The target is a Cu-Zn family superoxide dismutase from Roseobacteraceae.

Target sequence: MKSLTLTAAALCVLAPALHAAETSAEVQGLDGTDLGAVSVRDTPSGMALATVTLMNLPEGIHAIHLHETGDCESDDFSSAGGHIAGDRSHGVLSQDGPHPGDMPNLTVKEDGVGEVEVFLPLLEVERDLLDDDGAAFVVHDGIDDYESQPSGDAGGRIACGAFSVAE

Starting binder sequence: QRRSDDDEVRVVIQTMADGKLQNLFLVYDPDEGDEDLREAAQEVRNAEGLKGAQVWVLSKNLEAAERTAEAARSIMPNVPVLVSRLPR

All structures and binding outcomes described here were predicted by computation, and none was measured.

## Mutant 1: F25K

Binder Phe25, on the second strand, rested against target Leu93. Replacing it with lysine was predicted to stabilize the complex, and this mutant became the running best. Lys25 hydrogen-bonded to the backbone of target Ser94, while binder Met16 gained contact with target Met47. A flexible amine probably suited the exposed backbone of this target loop better than an aromatic ring did.

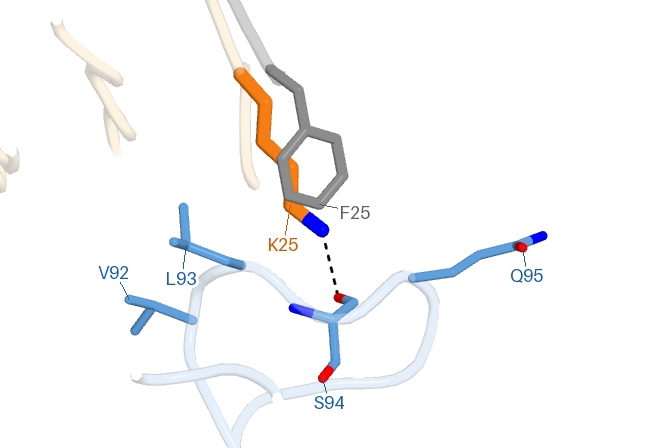
F25K near target Val92, Leu93, Ser94 and Gln95, with the old side chain gray, the new one orange and target residues blue. Only one of the repeated predictions is pictured each time, with dashes for its possible hydrogen bonds; a bond that most other predictions lack is treated as absent in the text.

## Mutant 2: D36A/A53V/P80R

In the binder, helical Asp36 had no lasting target contact, Ala53 on the third strand grazed target Met47, and loop residue Pro80 lay against target Phe119. Predicted affinity increased, and all three substitutions were carried forward.

Arg80 kept the Phe119 contact and engaged target Glu117 through packing, a salt bridge and a hydrogen bond to its backbone. Ala36 and Val53 made no new contacts, while binder Leu86 now reached target Leu93. The charge pairing was a plausible source of the gain, although it was never tested alone.

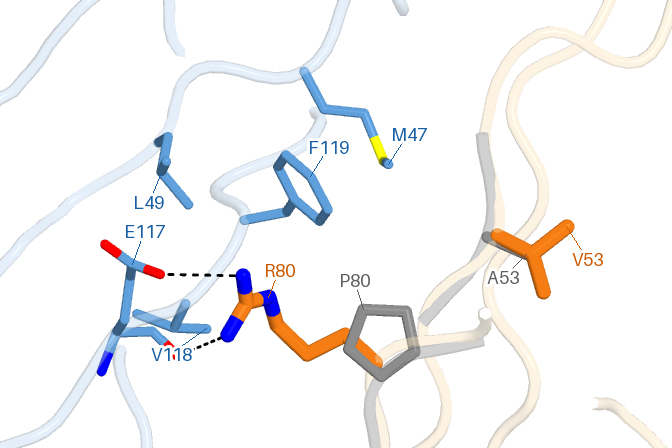
P80R and A53V beside target Met47, Glu117 and Phe119.

## Mutant 3: L21Q

Binder Leu21, on the second strand, packed against target Pro121 and Leu122. Glutamine here was predicted to be neutral, so the running best stood. Gln21 touched the same residues, suggesting that this site tolerated a polar side chain. Nearby, binder Gln14 took up contact with Pro121 as binder Met16 traded it for target Gly46.

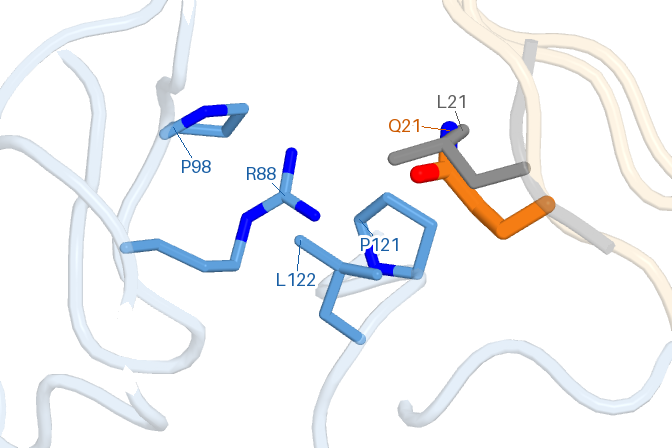
L21Q with target Pro98, Pro121 and Leu122.

## Mutant 4: Q14F/L21I/R80L

Binder Gln14, on the first strand, brushed target Val92, Pro98 and Pro121. Leu21 met target Pro121 and Leu122, and Arg80 engaged target Glu117 and Phe119. The combination was computed to be strongly unfavorable and was dropped. No reliable binding arrangement emerged. Leucine could not have preserved the Glu117 salt bridge, but either of the other substitutions may also have contributed.

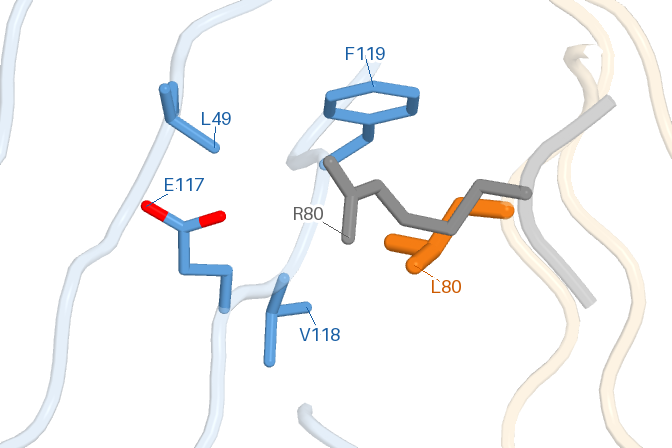
R80L near target Glu117, Val118 and Phe119.

## Mutant 5: S84I/L86E

Binder Ser84, on the fourth strand, touched and hydrogen-bonded to target Tyr146, while Leu86 in the following loop lay against both Tyr146 and target Leu93. Predicted affinity decreased sharply, and neither substitution was kept.

Ile84 still touched Tyr146 but had no hydroxyl to bond with it. Glu86 left Tyr146 and only skimmed Leu93, and binder Trp56 lost target Met103. Removing a hydrogen bond and placing a charge beside a hydrophobic patch could both have been costly.

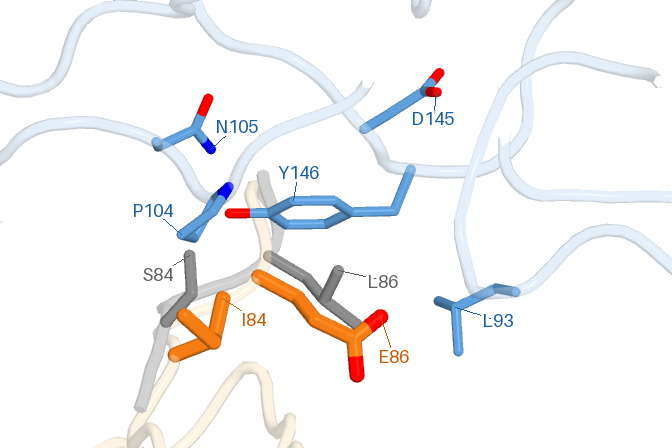
S84I and L86E around target Leu93, Asp145 and Tyr146.

## Mutant 6: Q54W/R80H

Binder Gln54, on the third strand, lay against target Phe119 and hydrogen-bonded to its backbone. Arg80 paired with target Glu117 and also touched Phe119. This mutant was predicted to destabilize the complex greatly and was set aside.

Trp54 contacted target Met47 and Pro121 instead, and His80 retained only Phe119. Binder Met16 and Trp56 lost target Met47 and Met103, respectively. The new aromatic packing apparently could not replace the polar links to this target strand.

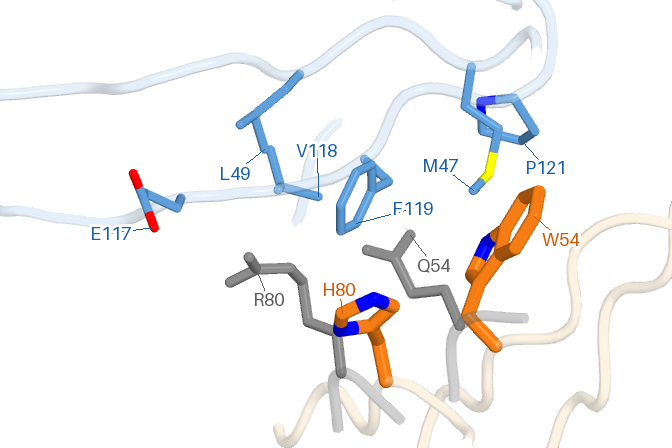
Q54W and R80H with target Met47, Glu117, Phe119 and Pro121.

## Mutant 7: L86N

Binder Leu86 bridged target Leu93 and Tyr146. Asparagine in its place was predicted to be deleterious, leaving the running best unchanged. Asn86 kept Tyr146 but lost Leu93. Binder Ser84 and Arg85 gained hydrogen bonds to target Asn105, and binder Pro87 reached target Asp144, yet these additions seemed to be worth less than leucine's nonpolar fit.

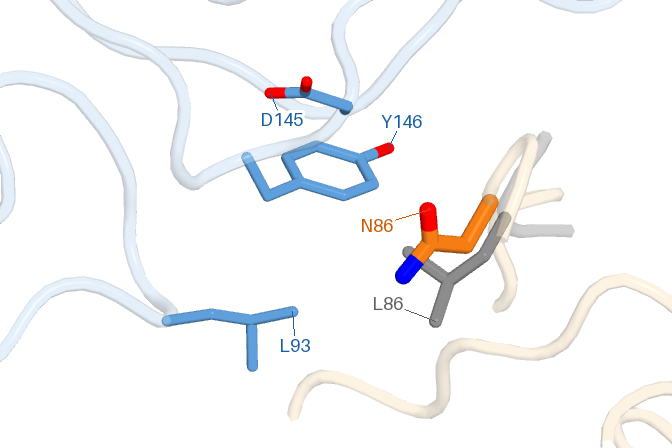
L86N beside target Leu93, Asp145 and Tyr146.

## Mutant 8: W56I/S84F/L86Y

Binder Trp56, on the third strand, nestled among target Val92, Met103, Pro104 and Tyr146. Ser84 hydrogen-bonded to that tyrosine, and Leu86 touched both it and target Leu93. The computed effect was severely unfavorable, and the mutant was discarded. It could not be placed on the target with confidence. Shrinking the tryptophan while enlarging its neighbors may have spoiled the fit around Tyr146, though their separate effects were unknown.

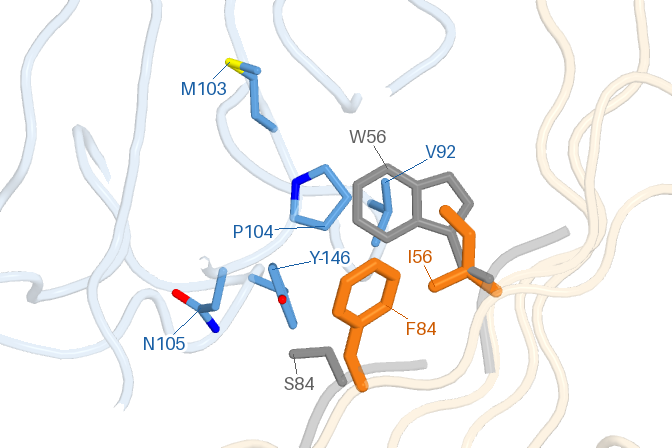
W56I and S84F near target Val92, Met103, Pro104 and Tyr146.

## Mutant 9: Q54K

Binder Gln54 again began with its packing and backbone hydrogen bond at target Phe119. Lysine alone caused a large decrease in predicted affinity and was not retained. The model found no dependable binding position. Glutamine's neutral amide can both donate and accept hydrogen bonds, whereas lysine is longer, charged and only a donor, so the site may have depended on the amide's particular geometry.

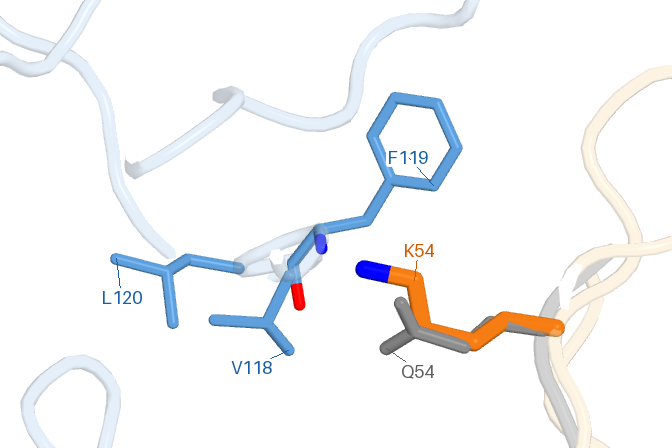
Q54K overlaid on the earlier design's pose, with target Val118, Phe119 and Leu120.

## Mutant 10: R10Y/L86I

Binder Arg10, on the first strand, leaned on target Leu93, as did Leu86, which also met target Tyr146. The pair was predicted to destabilize the complex and was not adopted.

Tyr10 maintained the Leu93 contact, but Ile86 held only Tyr146. Binder Arg85 gained a hydrogen bond to target Asn105, while Arg80 lost its bond to the target Glu117 backbone and binder Lys51 left target Ser45. Isoleucine branches closer to the backbone than leucine, which may have limited its reach, although Tyr10 could have shared responsibility.

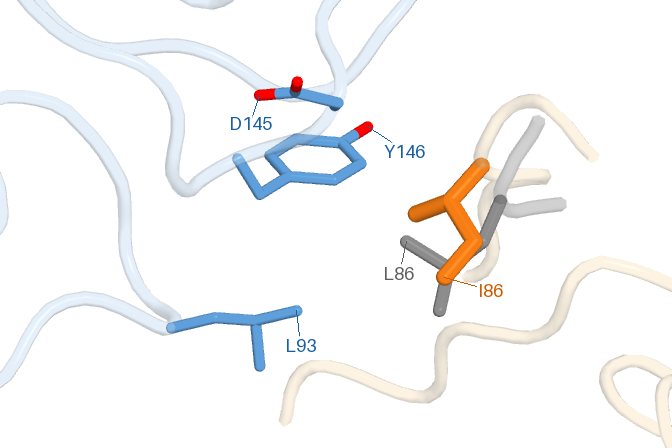
L86I with target Leu93, Asp145 and Tyr146.

## Mutant 11: L58M

Binder Leu58, on the third strand, sat against target Leu93 and Tyr146. Methionine was computed to be unfavorable, so leucine stayed. Met58 preserved both contacts and added target Val92, but binder Leu86 lost Leu93. The longer side chain may have disturbed its neighbor's packing, offsetting the extra contact.

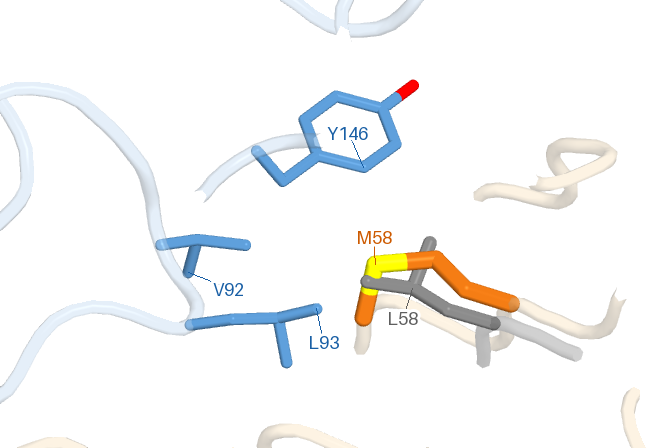
L58M among target Val92, Leu93 and Tyr146.

## Mutant 12: E8L/L21Y

Binder Glu8 lay in a loop with no persistent target contact, and Leu21 rested on target Pro121 and Leu122. Together the substitutions were predicted to be beneficial, and this mutant became the running best.

Tyr21 kept both partners, and Leu8 stayed clear of the target. Binder Gln14 gained Pro121 and Met16 gained target Gly46, but the neutral L21Q mutant had shown those changes too. An aromatic ring may have covered the proline better, though the contacts did not explain the gain or exclude a role for E8L.

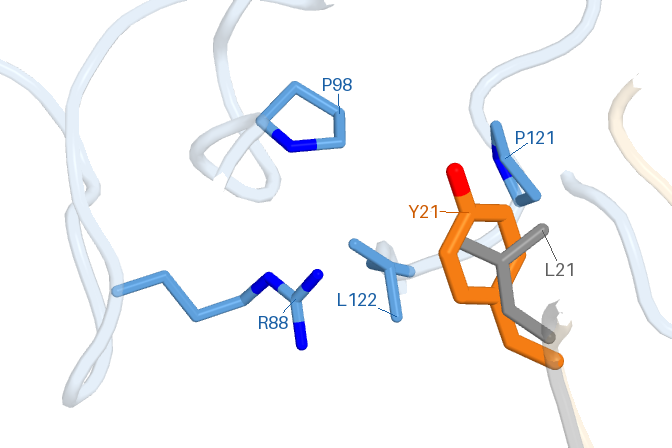
L21Y beside target Pro98, Pro121 and Leu122.

## Mutant 13: L58N/R80F/L86F

Binder Leu58 and Leu86 both packed against target Leu93 and Tyr146, while Arg80 bonded to target Glu117. Predicted affinity decreased steeply, and the running best remained in place. The binding geometry was too uncertain to assign contacts. Loss of the salt bridge and reshaping of the leucine pair were both plausible causes.

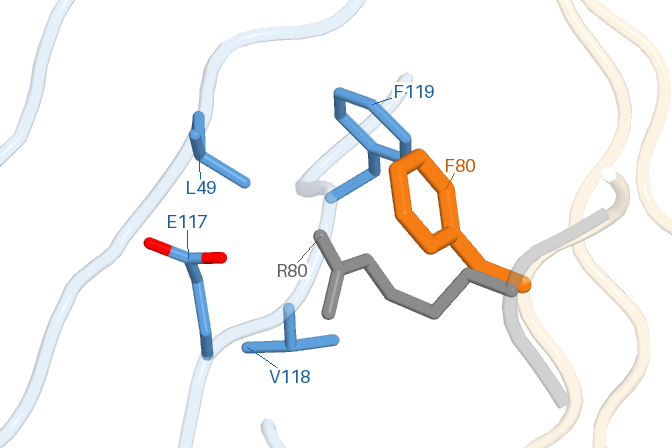
R80F superimposed on the earlier design's pose, near target Glu117, Val118 and Phe119.

## Mutant 14: Q54W/P87I

Binder Gln54 hydrogen-bonded to the target Phe119 backbone, and Pro87, in the terminal loop, contacted target Ile143 and Asp145. This pairing was predicted to be highly deleterious and was left behind. No convincing docked structure resulted. Tryptophan again removed the amide at position 54, and isoleucine may have loosened the loop, but neither effect was isolated.

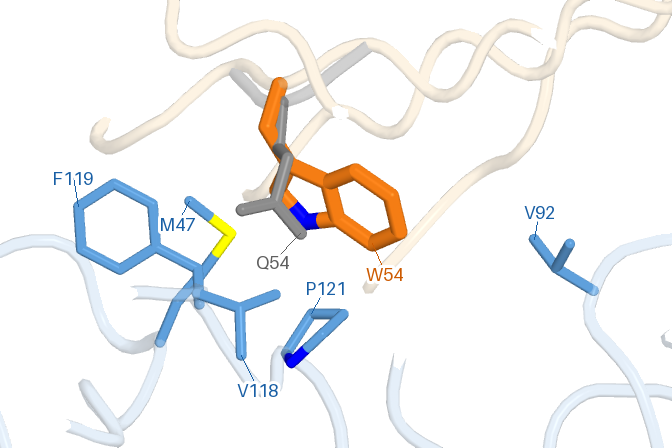
Q54W placed on the earlier design's pose, with target Met47, Phe119 and Pro121.

## Mutant 15: S84Y

The small binder residue Ser84 sat against target Tyr146 and hydrogen-bonded to it. Tyrosine here was predicted to destabilize the complex severely, so serine was kept. The binder's placement became uncertain. Although tyrosine also has a hydroxyl, it holds that group much farther out on a bulky ring. As the isoleucine and phenylalanine mutants had also suggested, this position probably had little spare room.

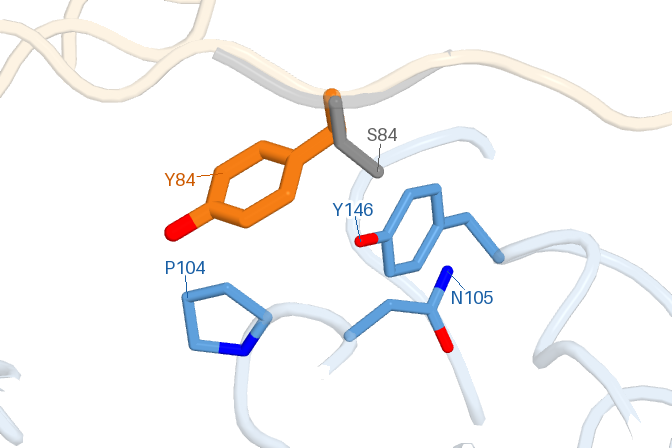
S84Y near target Pro104, Asn105 and Tyr146.

## Mutant 16: Q54M/L58P/L86H

Binder Gln54 bonded to the target Phe119 backbone, while Leu58 and Leu86 covered target Leu93 and Tyr146. These substitutions were computed to be very unfavorable and were not carried forward. No trustworthy complex was obtained. Methionine lacked the amide, proline could have distorted the strand, and histidine added polarity at a nonpolar contact, so any of them might have contributed.

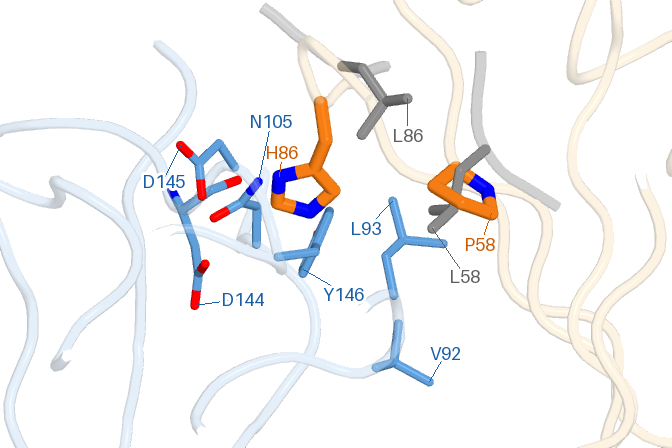
L86H and L58P laid onto the earlier design's pose, around target Val92, Leu93 and Tyr146.

## What the predictions favor

The best design overall was mutant 12, carrying E8L/L21Y/F25K/D36A/A53V/P80R. Its interface was modelled with confidence, and its predicted affinity was far greater than that of the starting binder.

Final binder sequence: QRRSDDDLVRVVIQTMADGKYQNLKLVYDPDEGDEALREAAQEVRNAEGLKGVQVWVLSKNLEAAERTAEAARSIMPNVRVLVSRLPR

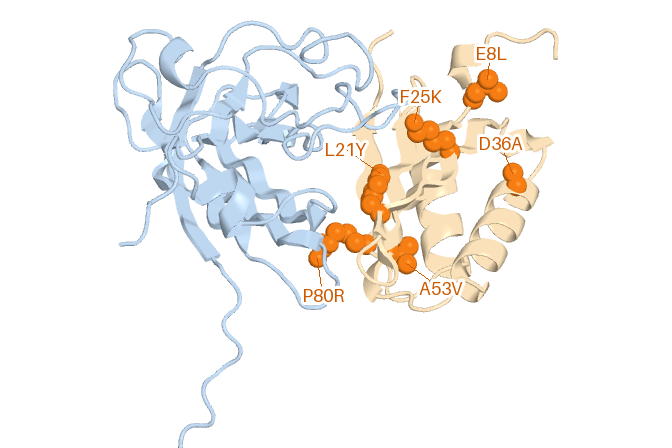
The whole final complex, with the target pale blue, the binder pale orange and side chains that differ from the start as orange spheres.

The predictions favored a close nonpolar fit around target Val92, Leu93 and Tyr146, supplied by binder Trp56, Leu58 and Leu86, with a small hydrogen-bonding serine at 84. Trp56 and the nearby Pro87 were changed only in combinations, so their individual importance was less certain.

They also favored well-placed polar side chains on the binder: glutamine at 54 for the target Phe119 backbone, arginine at 80 for target Glu117, and lysine at 25 for the target Ser94 backbone. Binder position 21, over target Pro121 and Leu122, was more permissive, accommodating leucine, glutamine or tyrosine.

The changes to avoid, by these predictions, were bulk at 84, loss of the amide at 54 and polar residues at 86, along with combinations that removed Arg80. Even conservative replacement of the leucines at 58 and 86 called for caution, since added contacts elsewhere did not make up for a disturbed fit around target Leu93 and Tyr146.